Residue Replacements in a Nanobody Against the FimD/PapC C-Terminal Domain

The target is the FimD/PapC C-terminal domain-containing protein from Escherichia coli.

Target sequence: VNVGNKAIITLIQKNGEPVQFGSVVTLDSENSINSSIVADQGQVYMSGLPEEDTLIAQWGEEASQKCKTNYKLQNKTAKFSELTLQCQ

Starting nanobody sequence: QVQLVESGGGLVQAGDSLRLSCAASGRTDGIILSGWFRQAPGKERERVASIKSSDDGTDYADSVKGRFTISRDNAKRTLYLQMNTLKPEDTAVYYCAALEPFVGAYWGQGTQVTVSS

This is the structural model for those sequences.
């Protein structure tokens, strides 16, 4: 999967707070080096996404400074997906 | 299209200071210089310091608080990192990053900082 999957993903921590501005977001899949950075209010802009994968957000080295969430894009033909996910 | 170029790295001794600069060039409209990150060999890239576009809100990794200061000059499209009291554990390649809404992040090529004891 390539060029066509773009999303705005809002990441919310277990405590209800948005994931911190500046957190590095990567995909867990072995074939992806896709990465981005969390913007204001937990929003991360990503492109080149596979239809489903696990997002990993981190803002430090401690386990409490990382979280993960699975996503699944609902509409393959949509130009742009918007999701809000709880990052745990 | 947008290019981020870091400079100011080098080999220094523990206790020294360095100032890193990151200049944005090319298509810079809508590009927000957002932070400094670093990656040591065998480790994942970690956030060092970030600065919000909407205000002067800054955040720092615990390991650098009190020693590093991030600043941004919007007129010059340049991001700075003042690194004081450097320690060997600060040794890494330092990257600046920028955000473009609805697109994603841009990364520079990095500048090496090596701190010897």
């Amino acid at each position: 999967v390539n060029v066509g999957n773009k999303a705005i993903i809002t990441l919310i921590q277990k405590n209800g707070e948005p994931v911190q501005f500046g957190s590095v977001v990567t995909l867990d899949s072995e074939n992806s080096i896709n990465s981005s950075i969390v913007a204001d209010q937990g929003q991360v802009y990503m492109s080149g996404l596979p239809e489903e994968d696990t997002l990993i957000a981190q803002w430090g080295e401690e386990a409490s400074q990382k979280c993960k969430t699975n996503y699944k894009l609902q509409n393959k033909t949509a130009k742009f997906s918007e999701l809000t996910l709880q990052c745990q | 299209q947008v290019q981020l170029v870091e400079s100011g790295g080098g080999l220094v001794q523990a206790g020294d200071s360095l100032r890193l600069s990151c200049a944005a060039s090319g298509r810079t409209d809508g590009i927000i210089l957002s932070g400094w990150f670093r990656q040591a060999p065998g480790k994942e890239r970690e956030r060092v310091a970030s600065i919000k576009s909407s205000d002067d809100g800054t955040d720092y990794a615990d390991s650098v608080k009190g020693r590093f200061t991030i600043s941004r000059d919007n007129a010059k499209r340049t991001l700075y990192l003042q690194m004081n009291t450097l320690k060997p554990e600060d040794t890494a390649v330092y990257y600046c990053a920028a955000l473009e809404p609805f697109v994603g992040a841009y990364w520079g090529q990095g500048t090496q900082v090596t701190v010897s004891s």

Every structure and every effect on binding described here was computed, not measured, and any of them could be mistaken. Residues are numbered sequentially along each chain.

1. The first candidate carried Glu100 to Asp, in the binder's CDR3. In the parent sequence, Glu100 only grazed the target's Tyr45. The interface with the target after this replacement is plausibly less stable, by prediction. The model could not place the complex with confidence, so no new contacts can be read. Aspartate keeps the negative charge but is shorter, and that lost reach may matter. The parent sequence was kept.

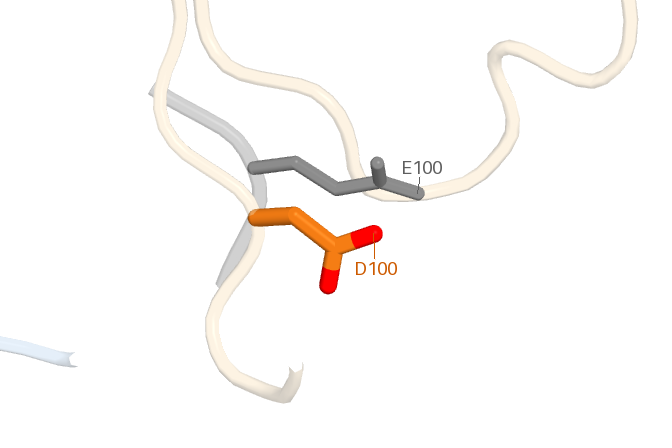
Glu100 to Asp in close-up, with the old side chain in gray and the new one in orange; no target residue, which would be blue, lies close enough to be drawn. Throughout, dashed lines are the polar contacts of just the one model drawn; the discussion ignores those that don't recur across predictions.

2. The next candidate carried Lys52 to Arg, in CDR2. Lys52 had rested against the target's Phe21. According to the prediction, this replacement makes the binder better at holding the target. Arg52 stayed against Phe21, while the side chain of the binder's Arg47 gained a hydrogen bond to the backbone of that same target residue. Arginine's broad, flat charged group may suit an aromatic ring better than lysine's slim chain does. Arg52 was carried forward into the parent sequence.

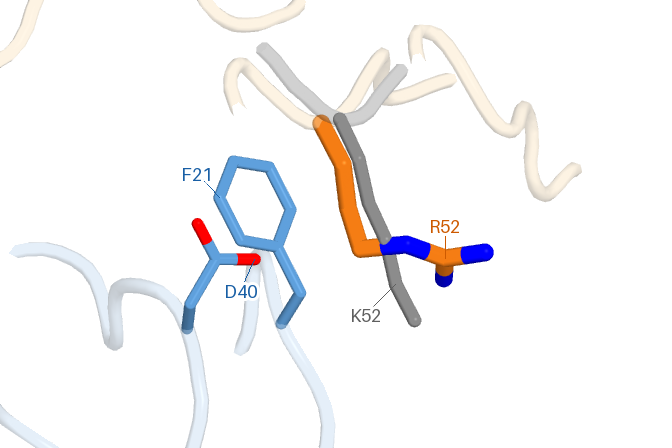
Lys52 to Arg, drawn with the target's Phe21 and Asp40.

3. This candidate combined Ser53 to Phe in CDR2 with Gly104 to Tyr in CDR3. Ser53 had lightly touched the target's Asp40, and Gly104 had done the same with Ser36 and Tyr45. Carrying both replacements, the complex with the target is predicted to be far less stable than that of the parent sequence. No reliable arrangement emerged from which to read contacts. Two small residues had become large aromatic ones, and the added bulk may have been hard to accommodate at one position or both; the pair cannot show which. The parent sequence stood.

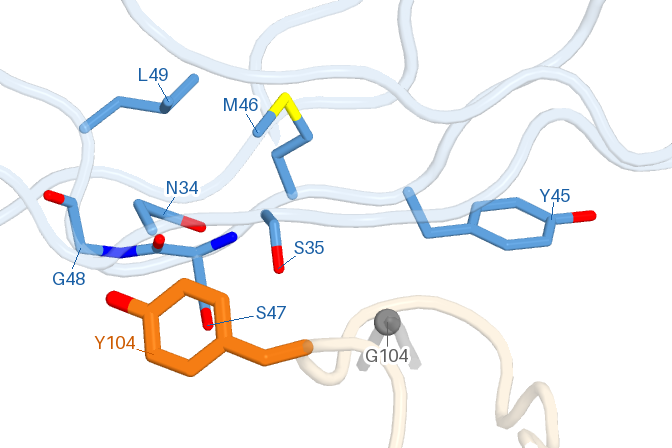
Gly104 to Tyr, laid onto the earlier design's pose, with the target's Asn34, Ser35, Tyr45, Met46, Ser47, Gly48 and Leu49.

4. Here Leu99 to Ile was introduced in CDR3. Leu99 had nestled against the target's Ile37 and Ala39. The Ile99 form of the binder is predicted to grip the target less tightly. Ile99 kept its contact with Ile37 but lost Ala39, and the binder's Arg47 lost a hydrogen bond to the target's Gln20. Both side chains are hydrophobic and equal in size, so the difference probably lies in shape: isoleucine branches closer to the backbone. Leu99 was retained.

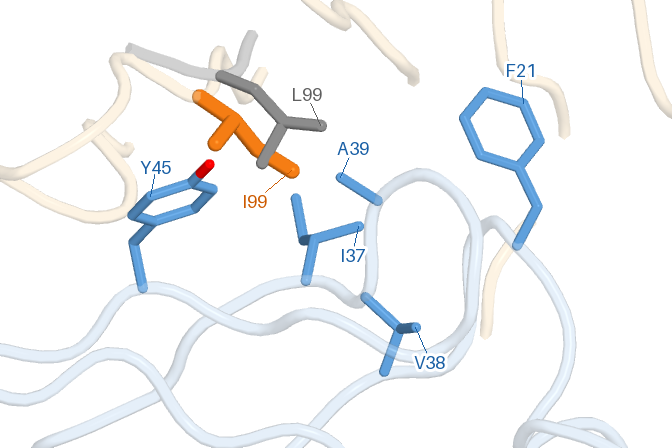
Leu99 to Ile, with the target's Phe21, Ile37, Val38, Ala39 and Tyr45.

5. Two replacements came together in this candidate: Ser34 to Met in CDR1 and Leu99 to Phe in CDR3. Ser34 had brushed the target's Phe21, while Leu99 had covered Ile37 and Ala39. In our computational screen, the pair was predicted to weaken binding greatly. The modelled complex was too uncertain to yield contacts. Both new side chains are larger than the old, so crowding is a possible cause, though the blame cannot be divided between them. The parent sequence was unchanged.

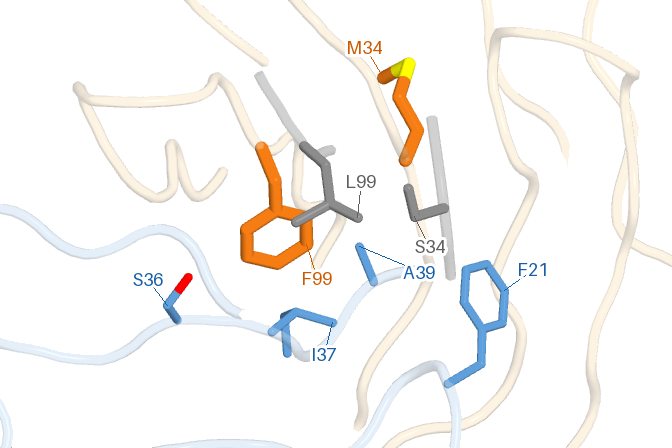
Ser34 to Met and Leu99 to Phe, with the target's Phe21, Ser36, Ile37 and Ala39.

6. The candidate with Phe102 to Glu altered the CDR3 residue that had lain against the target's Ile8 and Phe80. The interface with the target after this replacement is plausibly about as stable as before, by prediction. Glu102 left both hydrophobic residues and settled against Tyr45 instead. The new contact may have roughly offset the two that were lost. The parent sequence kept Phe102.

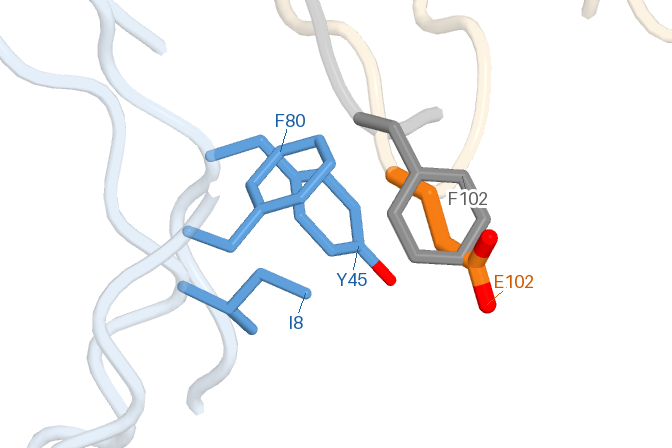
Phe102 to Glu, with the target's Ile8, Tyr45 and Phe80.

7. This candidate joined Arg52 to Lys in CDR2 with Phe102 to Asn in CDR3. Arg52 had covered the target's Phe21, and Phe102 had met Ile8 and Phe80. According to the prediction, the two replacements make the binder worse at holding the target. Lys52 still lay on Phe21, but Asn102 only skimmed Ile8 and Tyr45. The binder's Arg47 exchanged its hydrogen bond to the backbone of Phe21 for one to the backbone of Trp59, and the binder's Pro101 came away from Tyr45. Asparagine, small and polar, probably offers little to a hydrophobic residue such as Ile8, but the share of each replacement is unknown. Neither was kept.

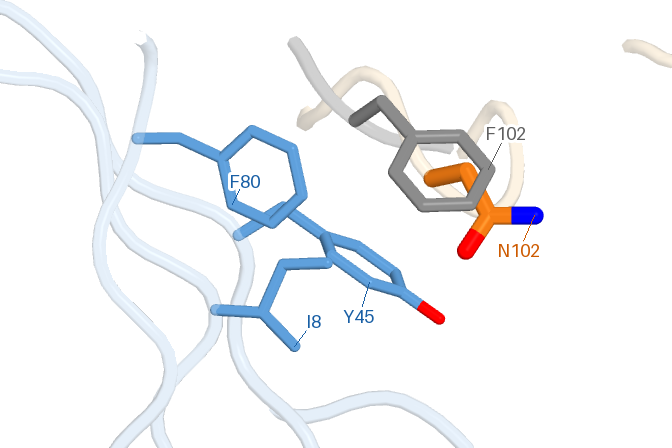
Phe102 to Asn, with the target's Ile8, Tyr45 and Phe80.

8. Two CDR3 replacements were paired next: Phe102 to Arg and Ala105 to Pro. Phe102 had touched the target's Ile8 and Phe80, and Ala105 had sat against Ser36 and Ile37. Carrying both, the complex with the target is predicted to be far more stable than that of the parent sequence. Arg102 held on to Ile8 and formed a salt bridge with the target's Glu82, while Pro105 kept both of its predecessor's contacts. The backbone of the binder's Ser54 gained a hydrogen bond to Asp40, and Pro101 lost Tyr45. The pairing of opposite charges at Glu82 is a likely contributor, although the pair does not isolate it. Both replacements entered the parent sequence.

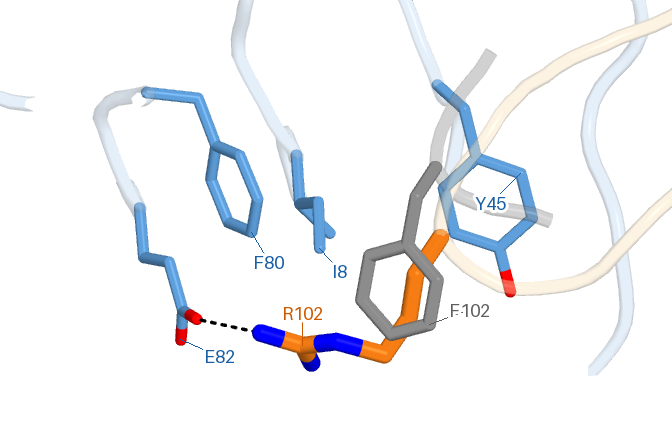
Phe102 to Arg, with the target's Ile8, Tyr45, Phe80 and Glu82.

9. Arg52 to Asp reversed the charge at a CDR2 position whose side chain had covered the target's Phe21. The Asp52 form of the binder is predicted to grip the target far less tightly. The binder was placed differently on the target, with Asp52 hydrogen-bonded to Ser47 rather than lying on Phe21. Aspartate is short and negative, so it probably cannot stand in for a long, positive side chain here. Arg52 remained.

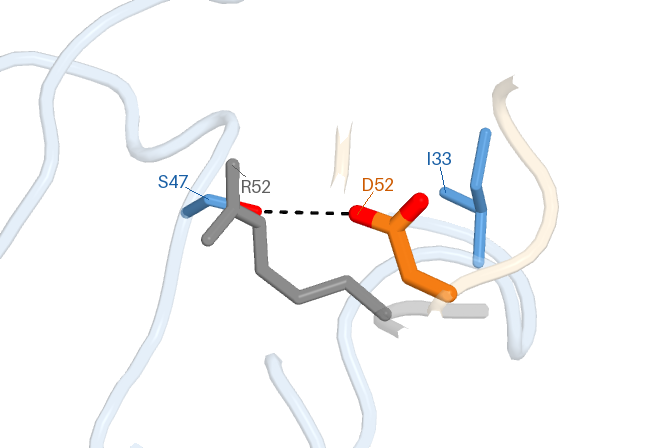
Arg52 to Asp, with the old binder laid onto the new pose and the target's Ile33 and Ser47 drawn.

10. This candidate carried Ser34 to Met in CDR1 and Ala97 to Val in CDR3. Ser34 had rested on the target's Phe21, and Ala97 had just reached Ile37. In our computational screen, this pair was predicted to weaken binding severely. The model gave no dependable placement, and so no contacts to compare. Both replacements add bulk, which may not fit, but their effects cannot be separated. The parent sequence was left as it was.

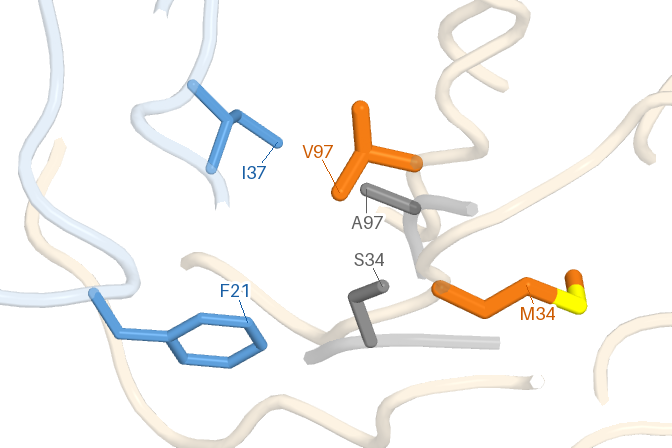
Ser34 to Met and Ala97 to Val, with the target's Phe21 and Ile37.

11. Pro101 to Phe changed a CDR3 residue that had made only slight contact with the target's Tyr45. The interface with the target after this replacement is plausibly more stable, by prediction. Phe101 itself still only grazed Tyr45. Around it, however, the binder's Ile32 moved onto Ala39, Leu33 onto Phe21, and Arg52 formed a salt bridge with Asp40. In exchange, Ser34 and Ser50 left Phe21, and the Ser54 backbone lost its hydrogen bond to Asp40. The benefit therefore seems to come more from this rearrangement than from the new ring's own contact. Phe101 joined the parent sequence.

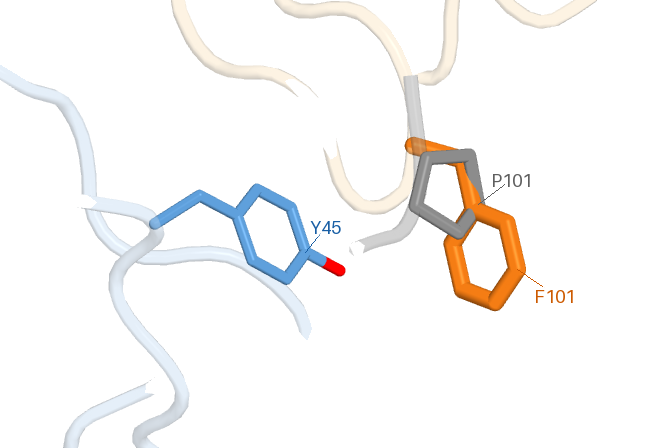
Pro101 to Phe, with the target's Tyr45.

12. Arg102 to Phe restored the starting residue at this CDR3 position. Arg102 had lain against the target's Ile8 and Tyr45 and formed a salt bridge with Glu82. According to the prediction, this replacement makes the binder much worse at holding the target. Phe102 kept Ile8 and Tyr45 but could not keep the salt bridge. Phe101 moved onto Tyr45, while Ile32 lost Ala39 and the binder's Trp107 lost Ser35. The missing charge pair is the plainest explanation, since the direct hydrophobic contacts survived. Arg102 was kept.

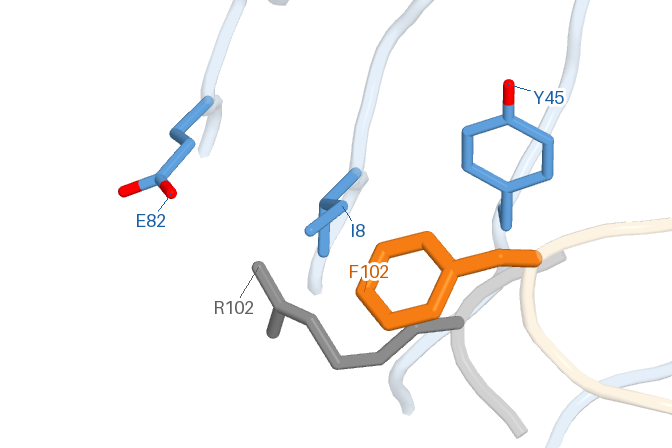
Arg102 to Phe, with the target's Ile8, Tyr45 and Glu82.

13. Asp56 to Gly altered a CDR2 residue with no lasting contact with the target. Carrying this replacement, the complex with the target is predicted to be about as stable as that of the parent sequence. Gly56 made no lasting contact either, which may be why so little changed. The parent sequence retained Asp56.

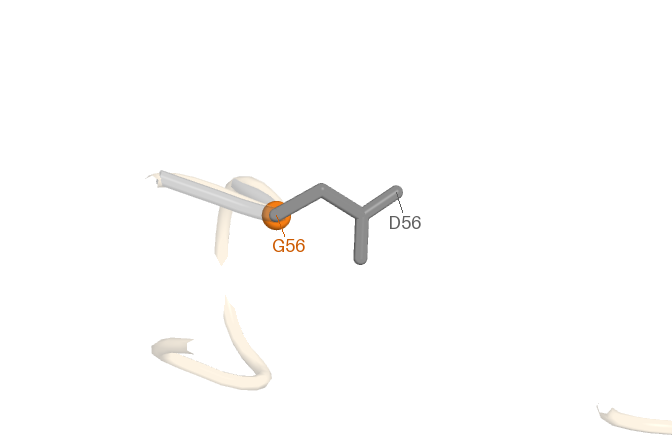
Asp56 to Gly, with no target residue close enough to be drawn.

14. The same Asp56 to Gly was then combined with Ser53 to Trp, also in CDR2. Neither original residue held a steady contact with the target. The doubly replaced form of the binder is predicted to grip the target about as tightly as before. Trp53 and Gly56 found no steady partner, so the large ring probably added little of its own. Elsewhere, Arg47 lost its hydrogen bond to Gln20 and its contact with Gly22; why this carried no visible cost, the contacts do not explain. The parent sequence continued unaltered.

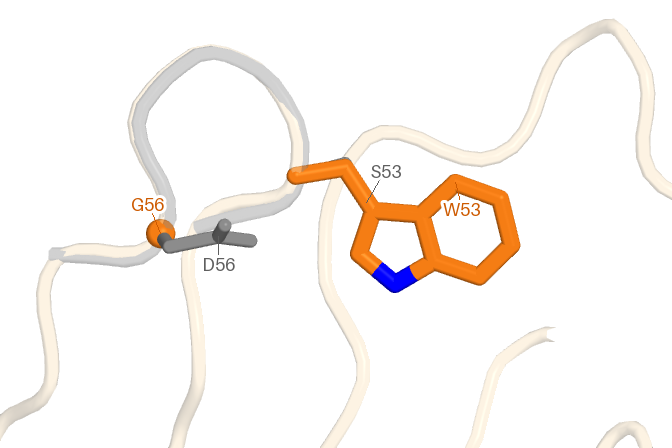
Ser53 to Trp and Asp56 to Gly, with no target residue close enough to be drawn.

15. Asp59 to Val exchanged a charged CDR2 residue for a hydrophobic one. Asp59 had only skimmed the target's Gln20. In our computational screen, this replacement was predicted to leave binding about unchanged. Val59 lost even that light touch, which had probably contributed little. Asp59 stayed in the parent sequence.

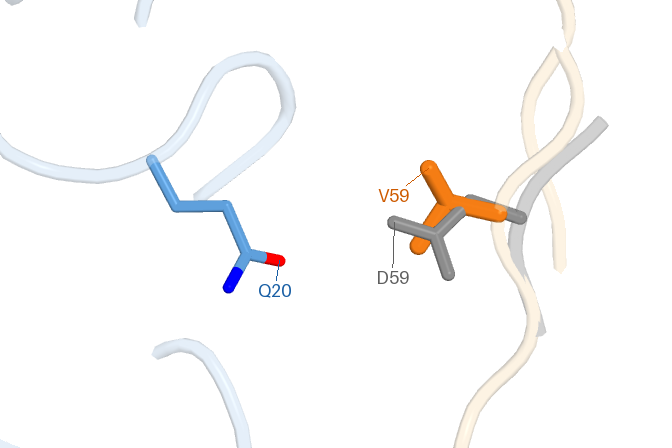
Asp59 to Val, with the target's Gln20.

16. This candidate paired Arg52 to Gly in CDR2 with Leu99 to Tyr in CDR3. Arg52 had covered the target's Phe21 and bridged to Asp40, while Leu99 had sat against Ile37 and Ala39. The interface with the target after both replacements is plausibly far less stable, by prediction. No trustworthy contacts could be read from the model. Glycine has no side chain with which to replace arginine's contacts, a probable loss, but Tyr99 may have contributed as well. The parent sequence was preserved.

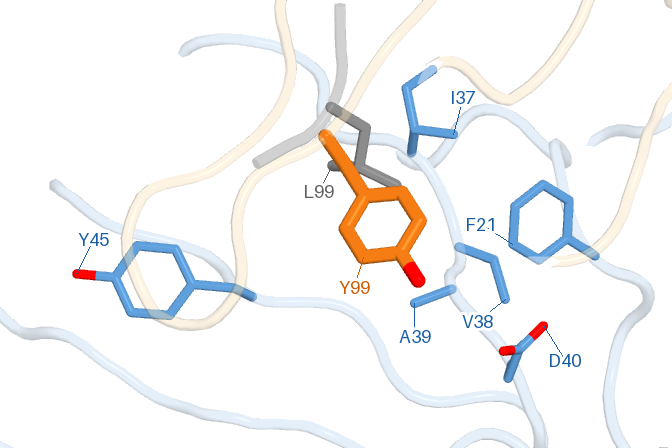
Leu99 to Tyr, with the target's Phe21, Ile37, Val38, Ala39, Asp40 and Tyr45.

17. Arg52 to Gly appeared again, this time beside Leu33 to Ile in CDR1. Leu33 had touched the target's Phe21 and Ile37; Arg52 had its contact with Phe21 and its salt bridge with Asp40. According to the prediction, the pair makes the binder far worse at holding the target. Once more the complex could not be placed with confidence. Loss of the arginine side chain is again a plausible cause, though the effect of Ile33 remains unseparated. Both original residues were kept.

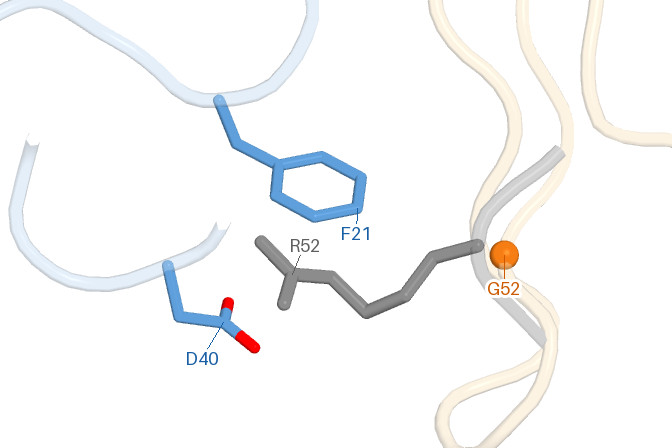
Arg52 to Gly, laid onto the earlier design's pose, with the target's Phe21 and Asp40.

18. Two CDR3 replacements, Phe101 to Tyr and Gly104 to Ala, formed this candidate. Both original residues had lightly touched the target's Tyr45. Carrying them, the complex with the target is predicted to be less stable than that of the parent sequence. Ala104 settled more firmly on Tyr45, but Tyr101 lost contact. Ser34 and Ser50 returned to Phe21, and Arg47 gained a hydrogen bond to the backbone of Trp59. Ile32 left Ala39, Leu33 left Phe21, and Arg52 lost its salt bridge with Asp40. That lost charge pair may account for part of the decline, which cannot be assigned to either replacement. Neither was adopted.

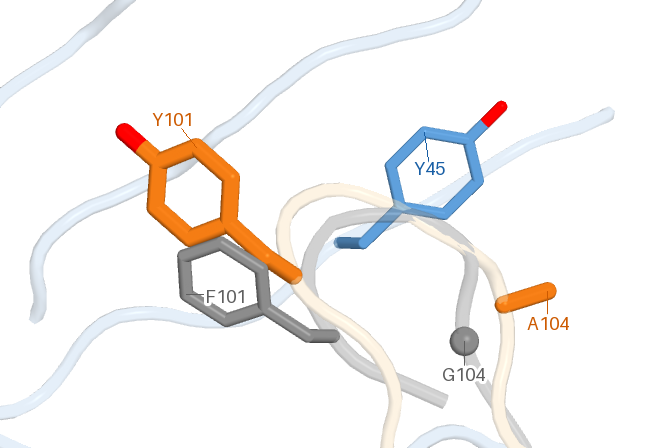
Phe101 to Tyr and Gly104 to Ala, with the target's Tyr45.

19. The last candidate carried Ala97 to Pro and Leu99 to Phe, both in CDR3. Ala97 had barely reached the target's Ile37, and Leu99 had lain against Ile37 and Ala39. This form of the binder is predicted to grip the target far less tightly. The model offered no confident arrangement. Proline's rigidity and phenylalanine's size are both possible causes, and the pair does not distinguish them. The parent sequence was retained.

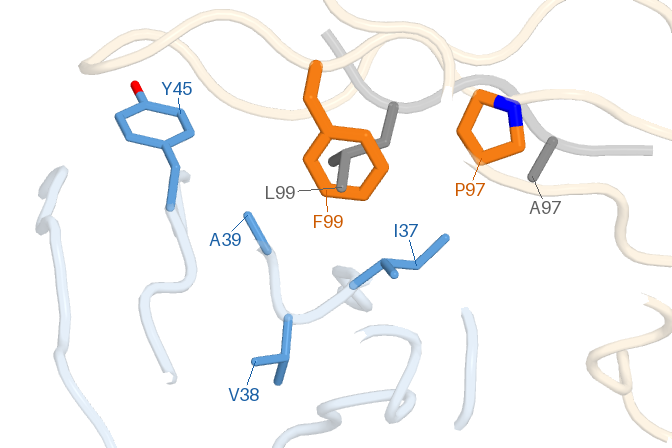
Ala97 to Pro and Leu99 to Phe, with the target's Ile37, Val38, Ala39 and Tyr45.

The best design overall was therefore the one completed by Pro101 to Phe. It differs from the start by Lys52 to Arg, Pro101 to Phe, Phe102 to Arg and Ala105 to Pro, and is predicted to bind far better than the starting sequence.

Final nanobody sequence: QVQLVESGGGLVQAGDSLRLSCAASGRTDGIILSGWFRQAPGKERERVASIRSSDDGTDYADSVKGRFTISRDNAKRTLYLQMNTLKPEDTAVYYCAALEFRVGPYWGQGTQVTVSS

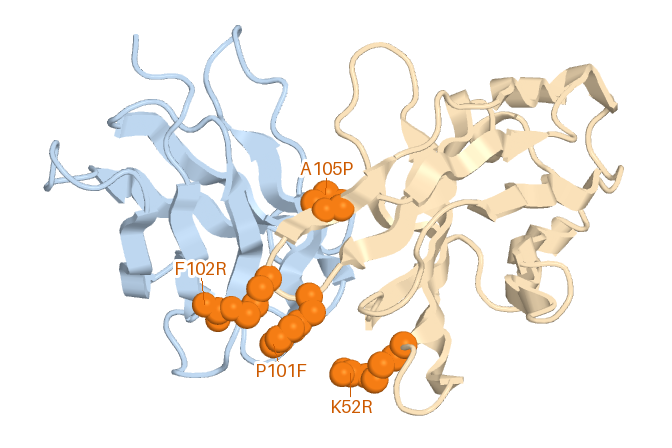
The whole final complex, with the target in pale blue, the binder in pale orange, and the side chains that differ from the start as orange spheres.

The predictions favor a binder that joins hydrophobic contact to well-placed positive charge. At position 52 they favor arginine, which can cover the target's Phe21 and pair with Asp40. Lysine seems a weaker substitute, aspartate did great harm, and glycine appeared only in pairs that failed badly. At position 102 they favor arginine again, facing Glu82 beside Ile8 and Tyr45; returning to phenylalanine cost a great deal even though the hydrophobic contacts remained.

Position 99 calls for leucine against Ile37 and Ala39. Isoleucine alone was worse, and the aromatic replacements occurred only in unsuccessful pairs. Around it, the binder's Ile32, Leu33, Phe37 and Trp107 supply further hydrophobic contact, and Arg47 reaches Gln20, Phe21 and Gly22. Phenylalanine at 101 is favored, apparently through its effect on neighboring residues. Proline at 105 fits against Ser36 and Ile37, but its own share of the improvement was never isolated.

Added bulk at 34, 97 and 104 is best treated with caution, since it was tested only in combinations that did worse. Shortening Glu100 is also disfavored. Positions 56 and 59 appear tolerant, and 53 accepted tryptophan alongside Gly56, but changes there brought no predicted gain. Effort is better spent on the residues that meet Phe21, Ile37, Ala39, Asp40 and Glu82.